The target is a strictosidine synthase conserved region domain-containing protein from the BOP clade of grasses, possibly just one domain of it. Its binding site combines greasy strand residues with loops bearing polar and charged groups. The binder is a nanobody, numbered sequentially along its chain. All structures and outcomes here are a model's predictions, unverified by experiment.

Target: WGLVGGTGLLGIAPSADGAVLVCDADKGLLKLEENGRVTLLASAVEDSTIRFADAAIEASDGTVYFSDASTRFNFDNWFLDFLEYRFTGRLLKYDPCTGKASVVLDSLGFANGVALSPDEAFVVVCETMRFRCLRVWLKGDNAGQAEIFVDNLPGNPDNVRLGSDGHFWIALLPVH

Starting nanobody: EVQLVESGGGLVQAGGSLRLSCVASGIDIEFHIIAWYRQPPGNERDWVATIAGDVTLYADSVKGRFTVSRDNAKNTLYLQMNSLEPEDTATYYCWDVLTDIWGQGTLVTVSS

Here is the predicted structure of the unmutated complex.
């Protein structure tokens, strides 16, 4: 088991007005605007530094859901999180009205891919180390509740996205 | 050691085309935000284009004339410049936003 892939940019997602959301493992959640301007949206939550922003998705109301894979190790030391087998990952949200990030779920086993349901009734976050993805309800009587969306995946989930067919597609890491 | 090296600059007549290259080492450009900037003689650096993943963005002054592309196997970013005008004369730089590393630049001169 060794380091695979590059350093730096981990996730990219579209945003309103031709902008792009960017997850940077060292800097946090960034926005790349259509005029080339790069803005740091979130680098910390309640004094806890975002050390491993990995994936993001923007809801129709401008709220950004994004993963922080580990709160202990940055991109250069990400493999130490796997070796310690501690669940310090988080699902975060960024509120564009307040300019603040907050915790949606904590204690995740390497929070990675994030996706929204078509009706935005729930958000999905994948736990790479736990071979599963969870969902958090955003609307209705169950708003705020988290549950298993899919478990016992045949590989480590890396990314999840909503397909044009209305189904979720989960990318698995290559076998080593 | 992160390094960006631009090449492909030169003298070209107005209306012509030129392709610039930015070869990266020490990073994997597929996972970085890379931008093209240009500095006209005696002026500040102006943003030209940015690539991030599958997303490309262009300054209004170059839209429709310039195209950014990436060859991940060669770890190289390209800037294809068509319909060049004397106003495009500048030193062109590539910049890795995440590491804040700039290349040395390549001079493009567009003659009338």

Each variant mutates the incumbent, the best nanobody so far, and is compared with it.

## Ile33Tyr

Would Ile33Tyr in CDR1 tighten or loosen the grip on the target?

Prediction: Loosen it. Ile33 rests against target Leu9 and Val22, whereas the tyrosine variant cannot be placed reliably. A rigid, hydroxyl-tipped ring probably fits this greasy spot poorly.

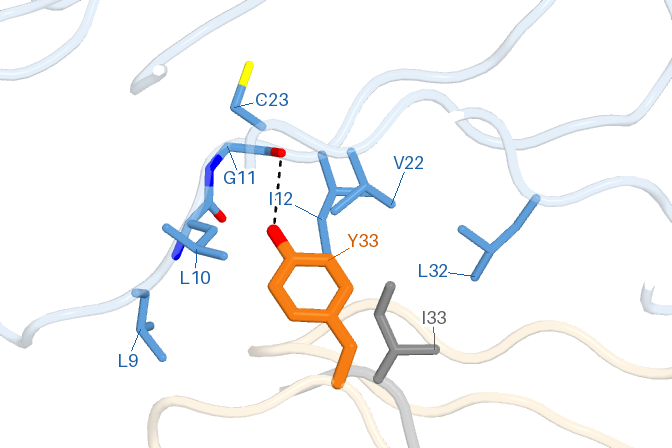
Ile33Tyr near target Leu9 and Val22, with the old side chain gray, the new one orange and target residues blue. Dashes in these pictures mark polar contacts in a single prediction; the text counts only contacts that most of the models share.

## Leu98Met

True or false: Leu98Met in CDR3 would outperform the incumbent in binding the target.

Prediction: False, it would underperform. Leu98 lies against target Gly8 and Asp24; with methionine, the docking becomes uncertain. Leucine's compact, branched shape may matter more than greasiness alone.

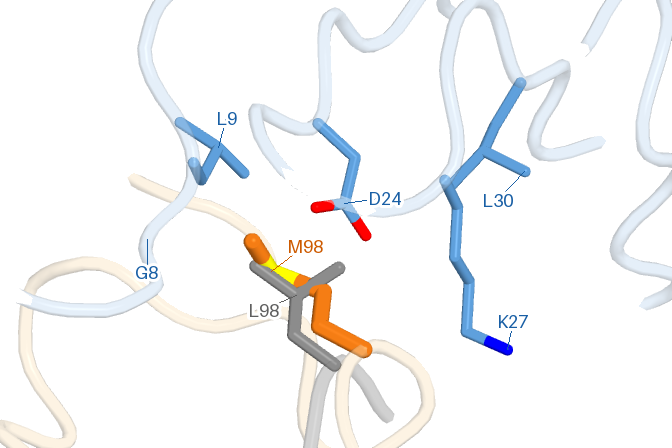
Leu98Met near target Gly8, Asp24 and Leu30.

## Thr99Arg

Hypothetically, would Thr99Arg in CDR3 make binding worse or better?

Prediction: Far better. Thr99 has no lasting contact, but arginine leans on target Thr7 and hydrogen-bonds to it, plausibly thanks to its length and polar tip. Binder Leu98 gains target Leu30, while binder Ile33 and Trp47 lose target Leu9 and Glu34, respectively. Arg99 is carried forward.

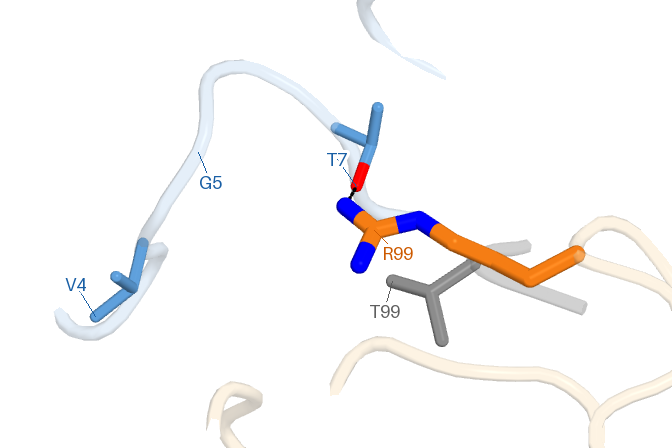
Thr99Arg near target Val4, Gly5 and Thr7.

## Asp28Ser, Phe31Leu and Ala52Ser

Is a variant with Asp28Ser and Phe31Leu in CDR1 and Ala52Ser in CDR2 going to bind worse?

Prediction: Yes, far worse. Phe31 covers target Gly2, Leu3 and Gly8 and shares a backbone hydrogen bond with Leu9. Asp28 grazes target Val4, and Ala52 grazes target Leu9, Ile12 and Leu32. The variant has no dependable placement. Losing the ring or putting a hydroxyl among greasy residues could hurt, but no mutation can be singled out.

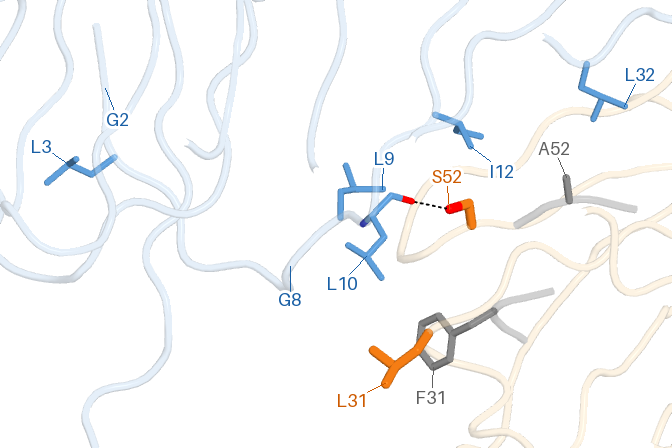
Phe31Leu and Ala52Ser near target Gly8, Leu9, Ile12 and Leu32.

## His32Ala

Is His32Ala in CDR1 predicted to give the better binder?

Prediction: No, a far worse one. His32 only brushes target Thr7 and Leu9, yet alanine leaves the docking unresolved. Such light contacts do not explain the loss. Histidine does hydrogen-bond to the target's Thr7 backbone in the starting design, which alanine's side chain cannot do.

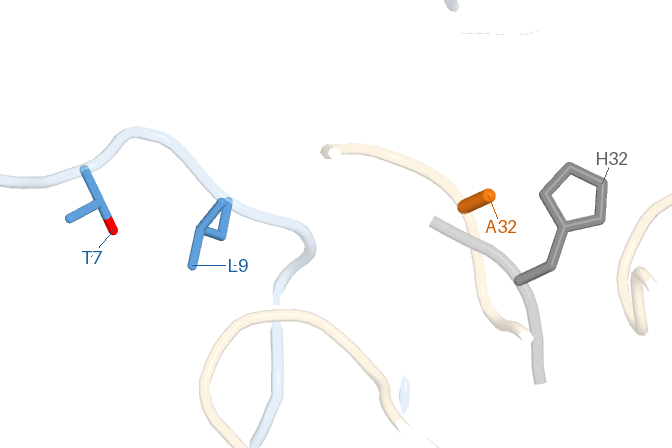
His32Ala near target Thr7 and Leu9.

## Gly53Leu

Would Gly53Leu in CDR2 tighten or loosen the grip?

Prediction: Neither, likely. Gly53 skims target Leu9 and Ile12. Leucine settles against both and Gly11, and binder Ile33 regains target Leu9. Losing glycine's backbone freedom may offset the added contact. The incumbent keeps Gly53.

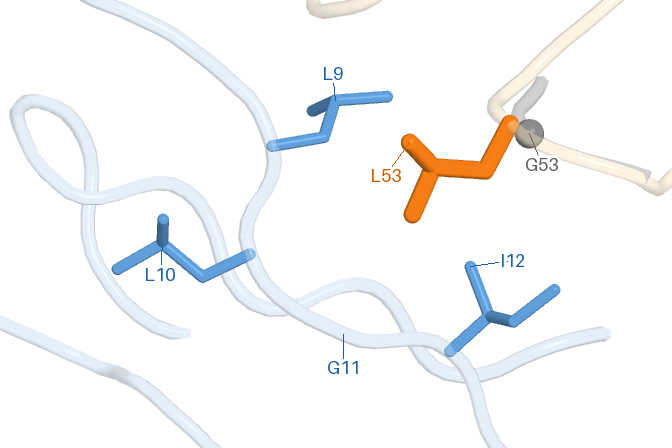
Gly53Leu near target Leu9, Gly11 and Ile12.

## Ala52Lys

True or false: Ala52Lys in CDR2 would outperform the incumbent.

Prediction: False, it would underperform badly. Ala52 lightly meets target Leu9, Ile12 and Leu32, and the lysine variant finds no convincing fit. Its long, charged side chain probably lacks room there.

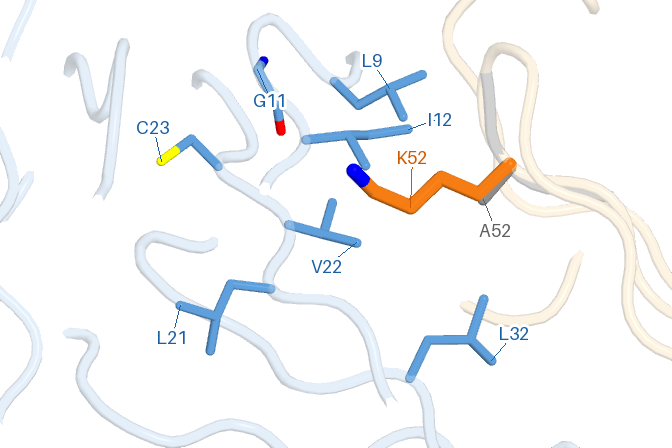
Ala52Lys, laid onto the incumbent's pose, near target Leu9, Ile12 and Leu32.

## Ala52Gln

Hypothetically, would Ala52Gln make binding worse or better?

Prediction: Far worse. Alanine's light contacts again give way to an uncertain placement. Glutamine is neutral, so charge alone cannot account for both results, and bulk or polarity seems likelier.

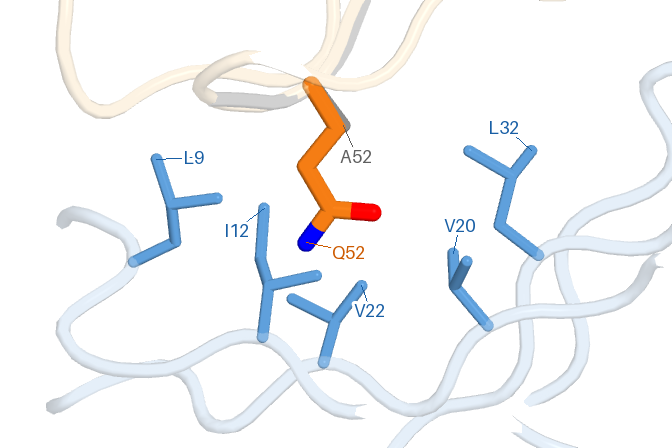
Ala52Gln, laid onto the incumbent's pose, near target Ile12, Val22 and Leu32.

## Ile34Met

Is the CDR1 variant Ile34Met going to bind worse?

Prediction: No, about equally. Neither side chain keeps contact with the target, so this hydrophobic swap probably leaves the interface alone. Ile34 stays.

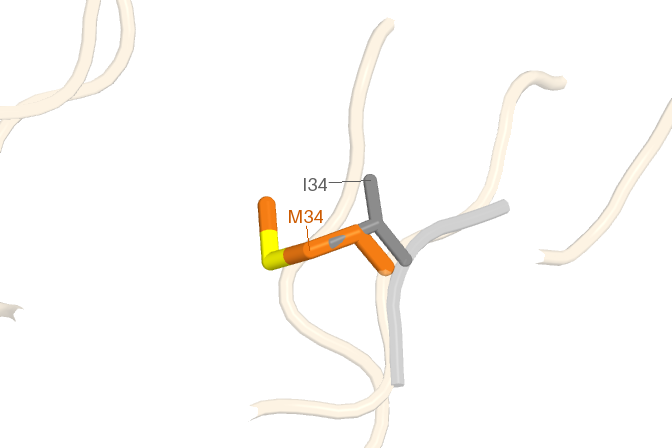
Ile34Met, with no target residue close enough to be drawn.

## Asp28Phe

Is Asp28Phe in CDR1 predicted to give the better binder?

Prediction: No, a worse one. Asp28 grazes target Val4, while phenylalanine finds no steady partner. That small difference explains little, though an exposed greasy ring may suit the loop less than aspartate.

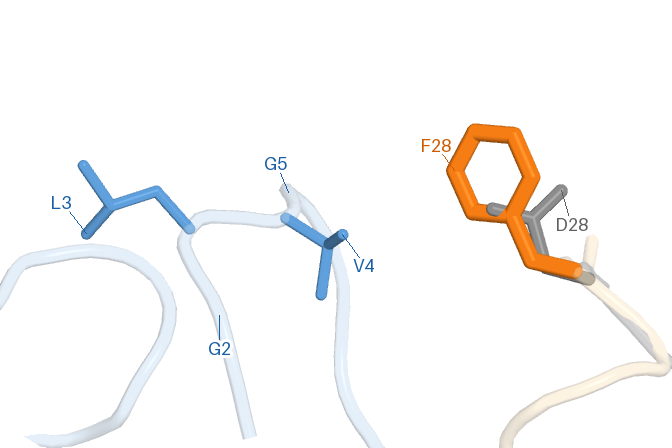
Asp28Phe near target Leu3 and Val4.

## Leu57Phe

Would Leu57Phe in CDR2 tighten or loosen the grip?

Prediction: Tighten it. Leu57 touches target Leu32 and Glu34, and phenylalanine adds Val20 and Glu33. The broad ring probably covers these strands more fully, outweighing the loss of binder Arg99's hydrogen bond to target Thr7. Phe57 joins the incumbent.

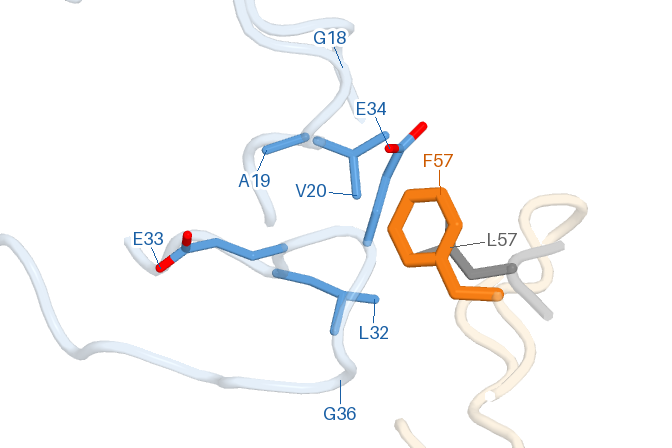
Leu57Phe near target Val20, Leu32, Glu33 and Glu34.

## Phe31Leu, His32Phe and Ala52Ile

True or false: Phe31Leu and His32Phe in CDR1, with Ala52Ile in CDR2, would outperform the incumbent.

Prediction: False, the variant would fall far short. Beforehand, Phe31 rests on target Gly8, His32 has no stable contact, and Ala52 brushes target Ile12 and Leu32. Afterward, no reliable arrangement emerges. Crowding at position 52 would match the earlier single mutations, but the blame cannot be divided.

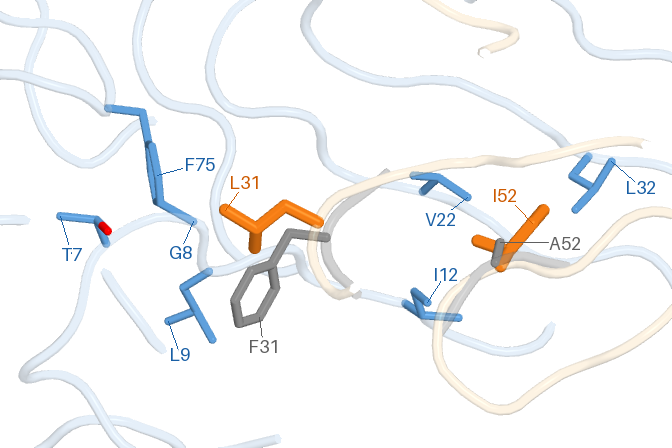
Phe31Leu and Ala52Ile, laid onto the incumbent's pose, near target Gly8, Leu9, Ile12 and Leu32.

## Phe31Ile, Ile33Met and Gly53Leu

Hypothetically, would Phe31Ile and Ile33Met in CDR1, with Gly53Leu in CDR2, make binding worse or better?

Prediction: Better. Ile31 keeps phenylalanine's contact with target Gly8 and restores the backbone hydrogen bond to Leu9. Met33 retains target Val22 and reaches Val38, perhaps by flexing where tyrosine cannot. Leu53 spreads over target Leu9, Gly11 and Ile12, where glycine only skims Ile12. Binder Val55 also gains target Ile12, and binder Arg99 recovers its bond to target Thr7.

Fuller hydrophobic coverage plausibly helps, but the credit belongs to the set, and Gly53Leu alone ties in its earlier setting. All three are carried forward.

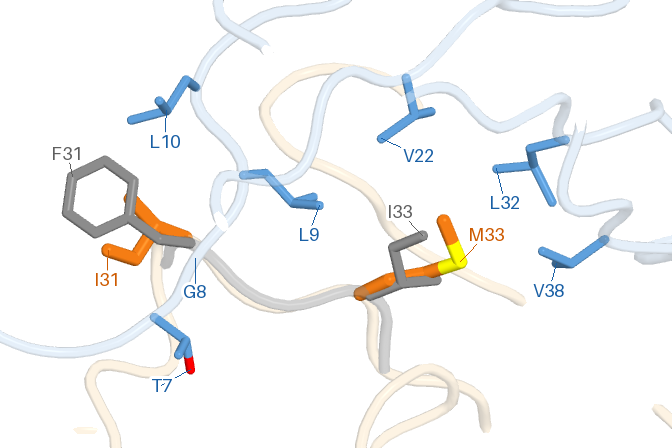
Phe31Ile and Ile33Met near target Gly8, Leu9, Val22 and Val38.

## Ala52Phe

Is the CDR2 variant Ala52Phe going to bind worse?

Prediction: Yes, far worse. Alanine just reaches target Leu9, Ile12 and Leu32, and phenylalanine leaves no trustworthy docking. Since a greasy ring fares as poorly as lysine and glutamine, size is the likeliest shared problem.

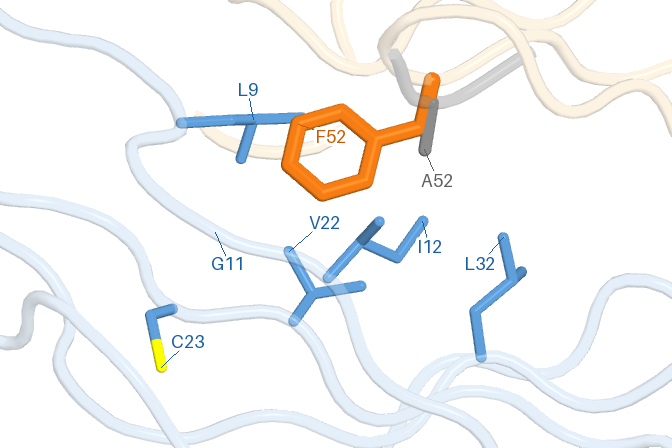
Ala52Phe, laid onto the incumbent's pose, near target Leu9, Ile12 and Leu32.

## Glu30Arg

Is Glu30Arg in CDR1 predicted to give the better binder?

Prediction: No, a comparable one. Neither residue engages the target steadily, so the reversed charge probably faces solvent. Glu30 stays.

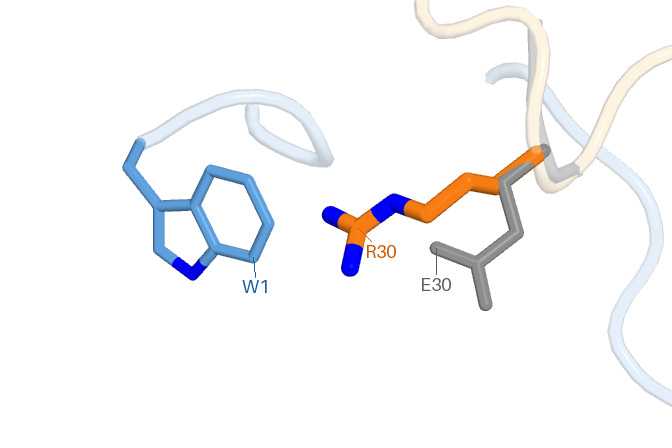
Glu30Arg near target Trp1.

## Ile31Phe

Would Ile31Phe in CDR1 tighten or loosen the grip?

Prediction: Neither, likely. Phenylalanine drops isoleucine's contact with target Gly8 but keeps the backbone hydrogen bond to Leu9. The tie suggests that Phe31Ile contributes little to the earlier triple's gain. Ile31 stays.

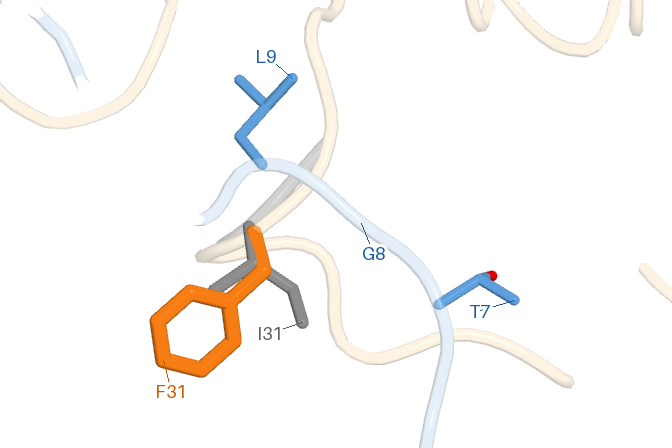
Ile31Phe near target Thr7, Gly8 and Leu9.

## What this target wants

The best design carries Phe31Ile, Ile33Met, Gly53Leu, Leu57Phe and Thr99Arg. It is predicted to bind far better than the starting nanobody, with moderate confidence in the modelled interface.

Final nanobody: EVQLVESGGGLVQAGGSLRLSCVASGIDIEIHMIAWYRQPPGNERDWVATIALDVTFYADSVKGRFTVSRDNAKNTLYLQMNSLEPEDTATYYCWDVLRDIWGQGTLVTVSS

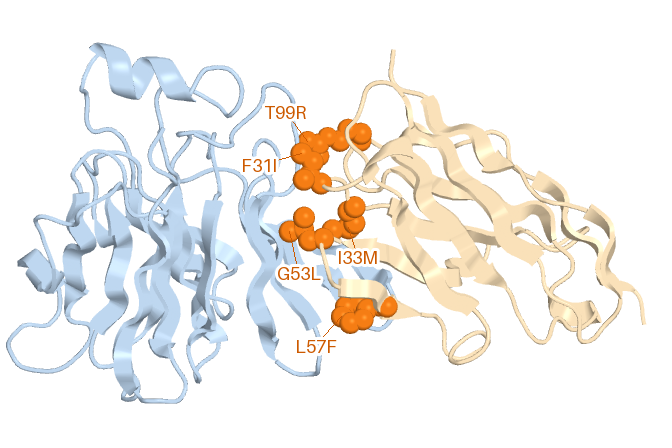
The final complex, with the target pale blue, the binder pale orange and the side chains that differ from the start as orange spheres.

The predictions favor hydrophobic cover for the target's strands. Binder position 57 suits an aromatic ring over target Val20 and Leu32, while Met33 and Leu53, supported only in combination, reach target Val22, Val38 and Ile12. Binder Trp47, Thr50, Val55 and Val97 fill out the interface, although none is tested by mutation.

At the target's loops, they favor a long, positive side chain at binder position 99. Arginine gives the one large gain, and in the final model it hydrogen-bonds to target Thr7 and forms salt bridges with Asp24 and Asp26. Binder His32, bonded to the target's Thr7 backbone, and Leu98, against target Asp24, Lys27 and Leu30, are worth keeping. Binder position 31 accepts isoleucine or phenylalanine, with its backbone paired to target Leu9.

Above all, the predictions favor keeping binder Ala52 small. They also argue against alanine at 32, tyrosine at 33, methionine at 98 and phenylalanine at 28.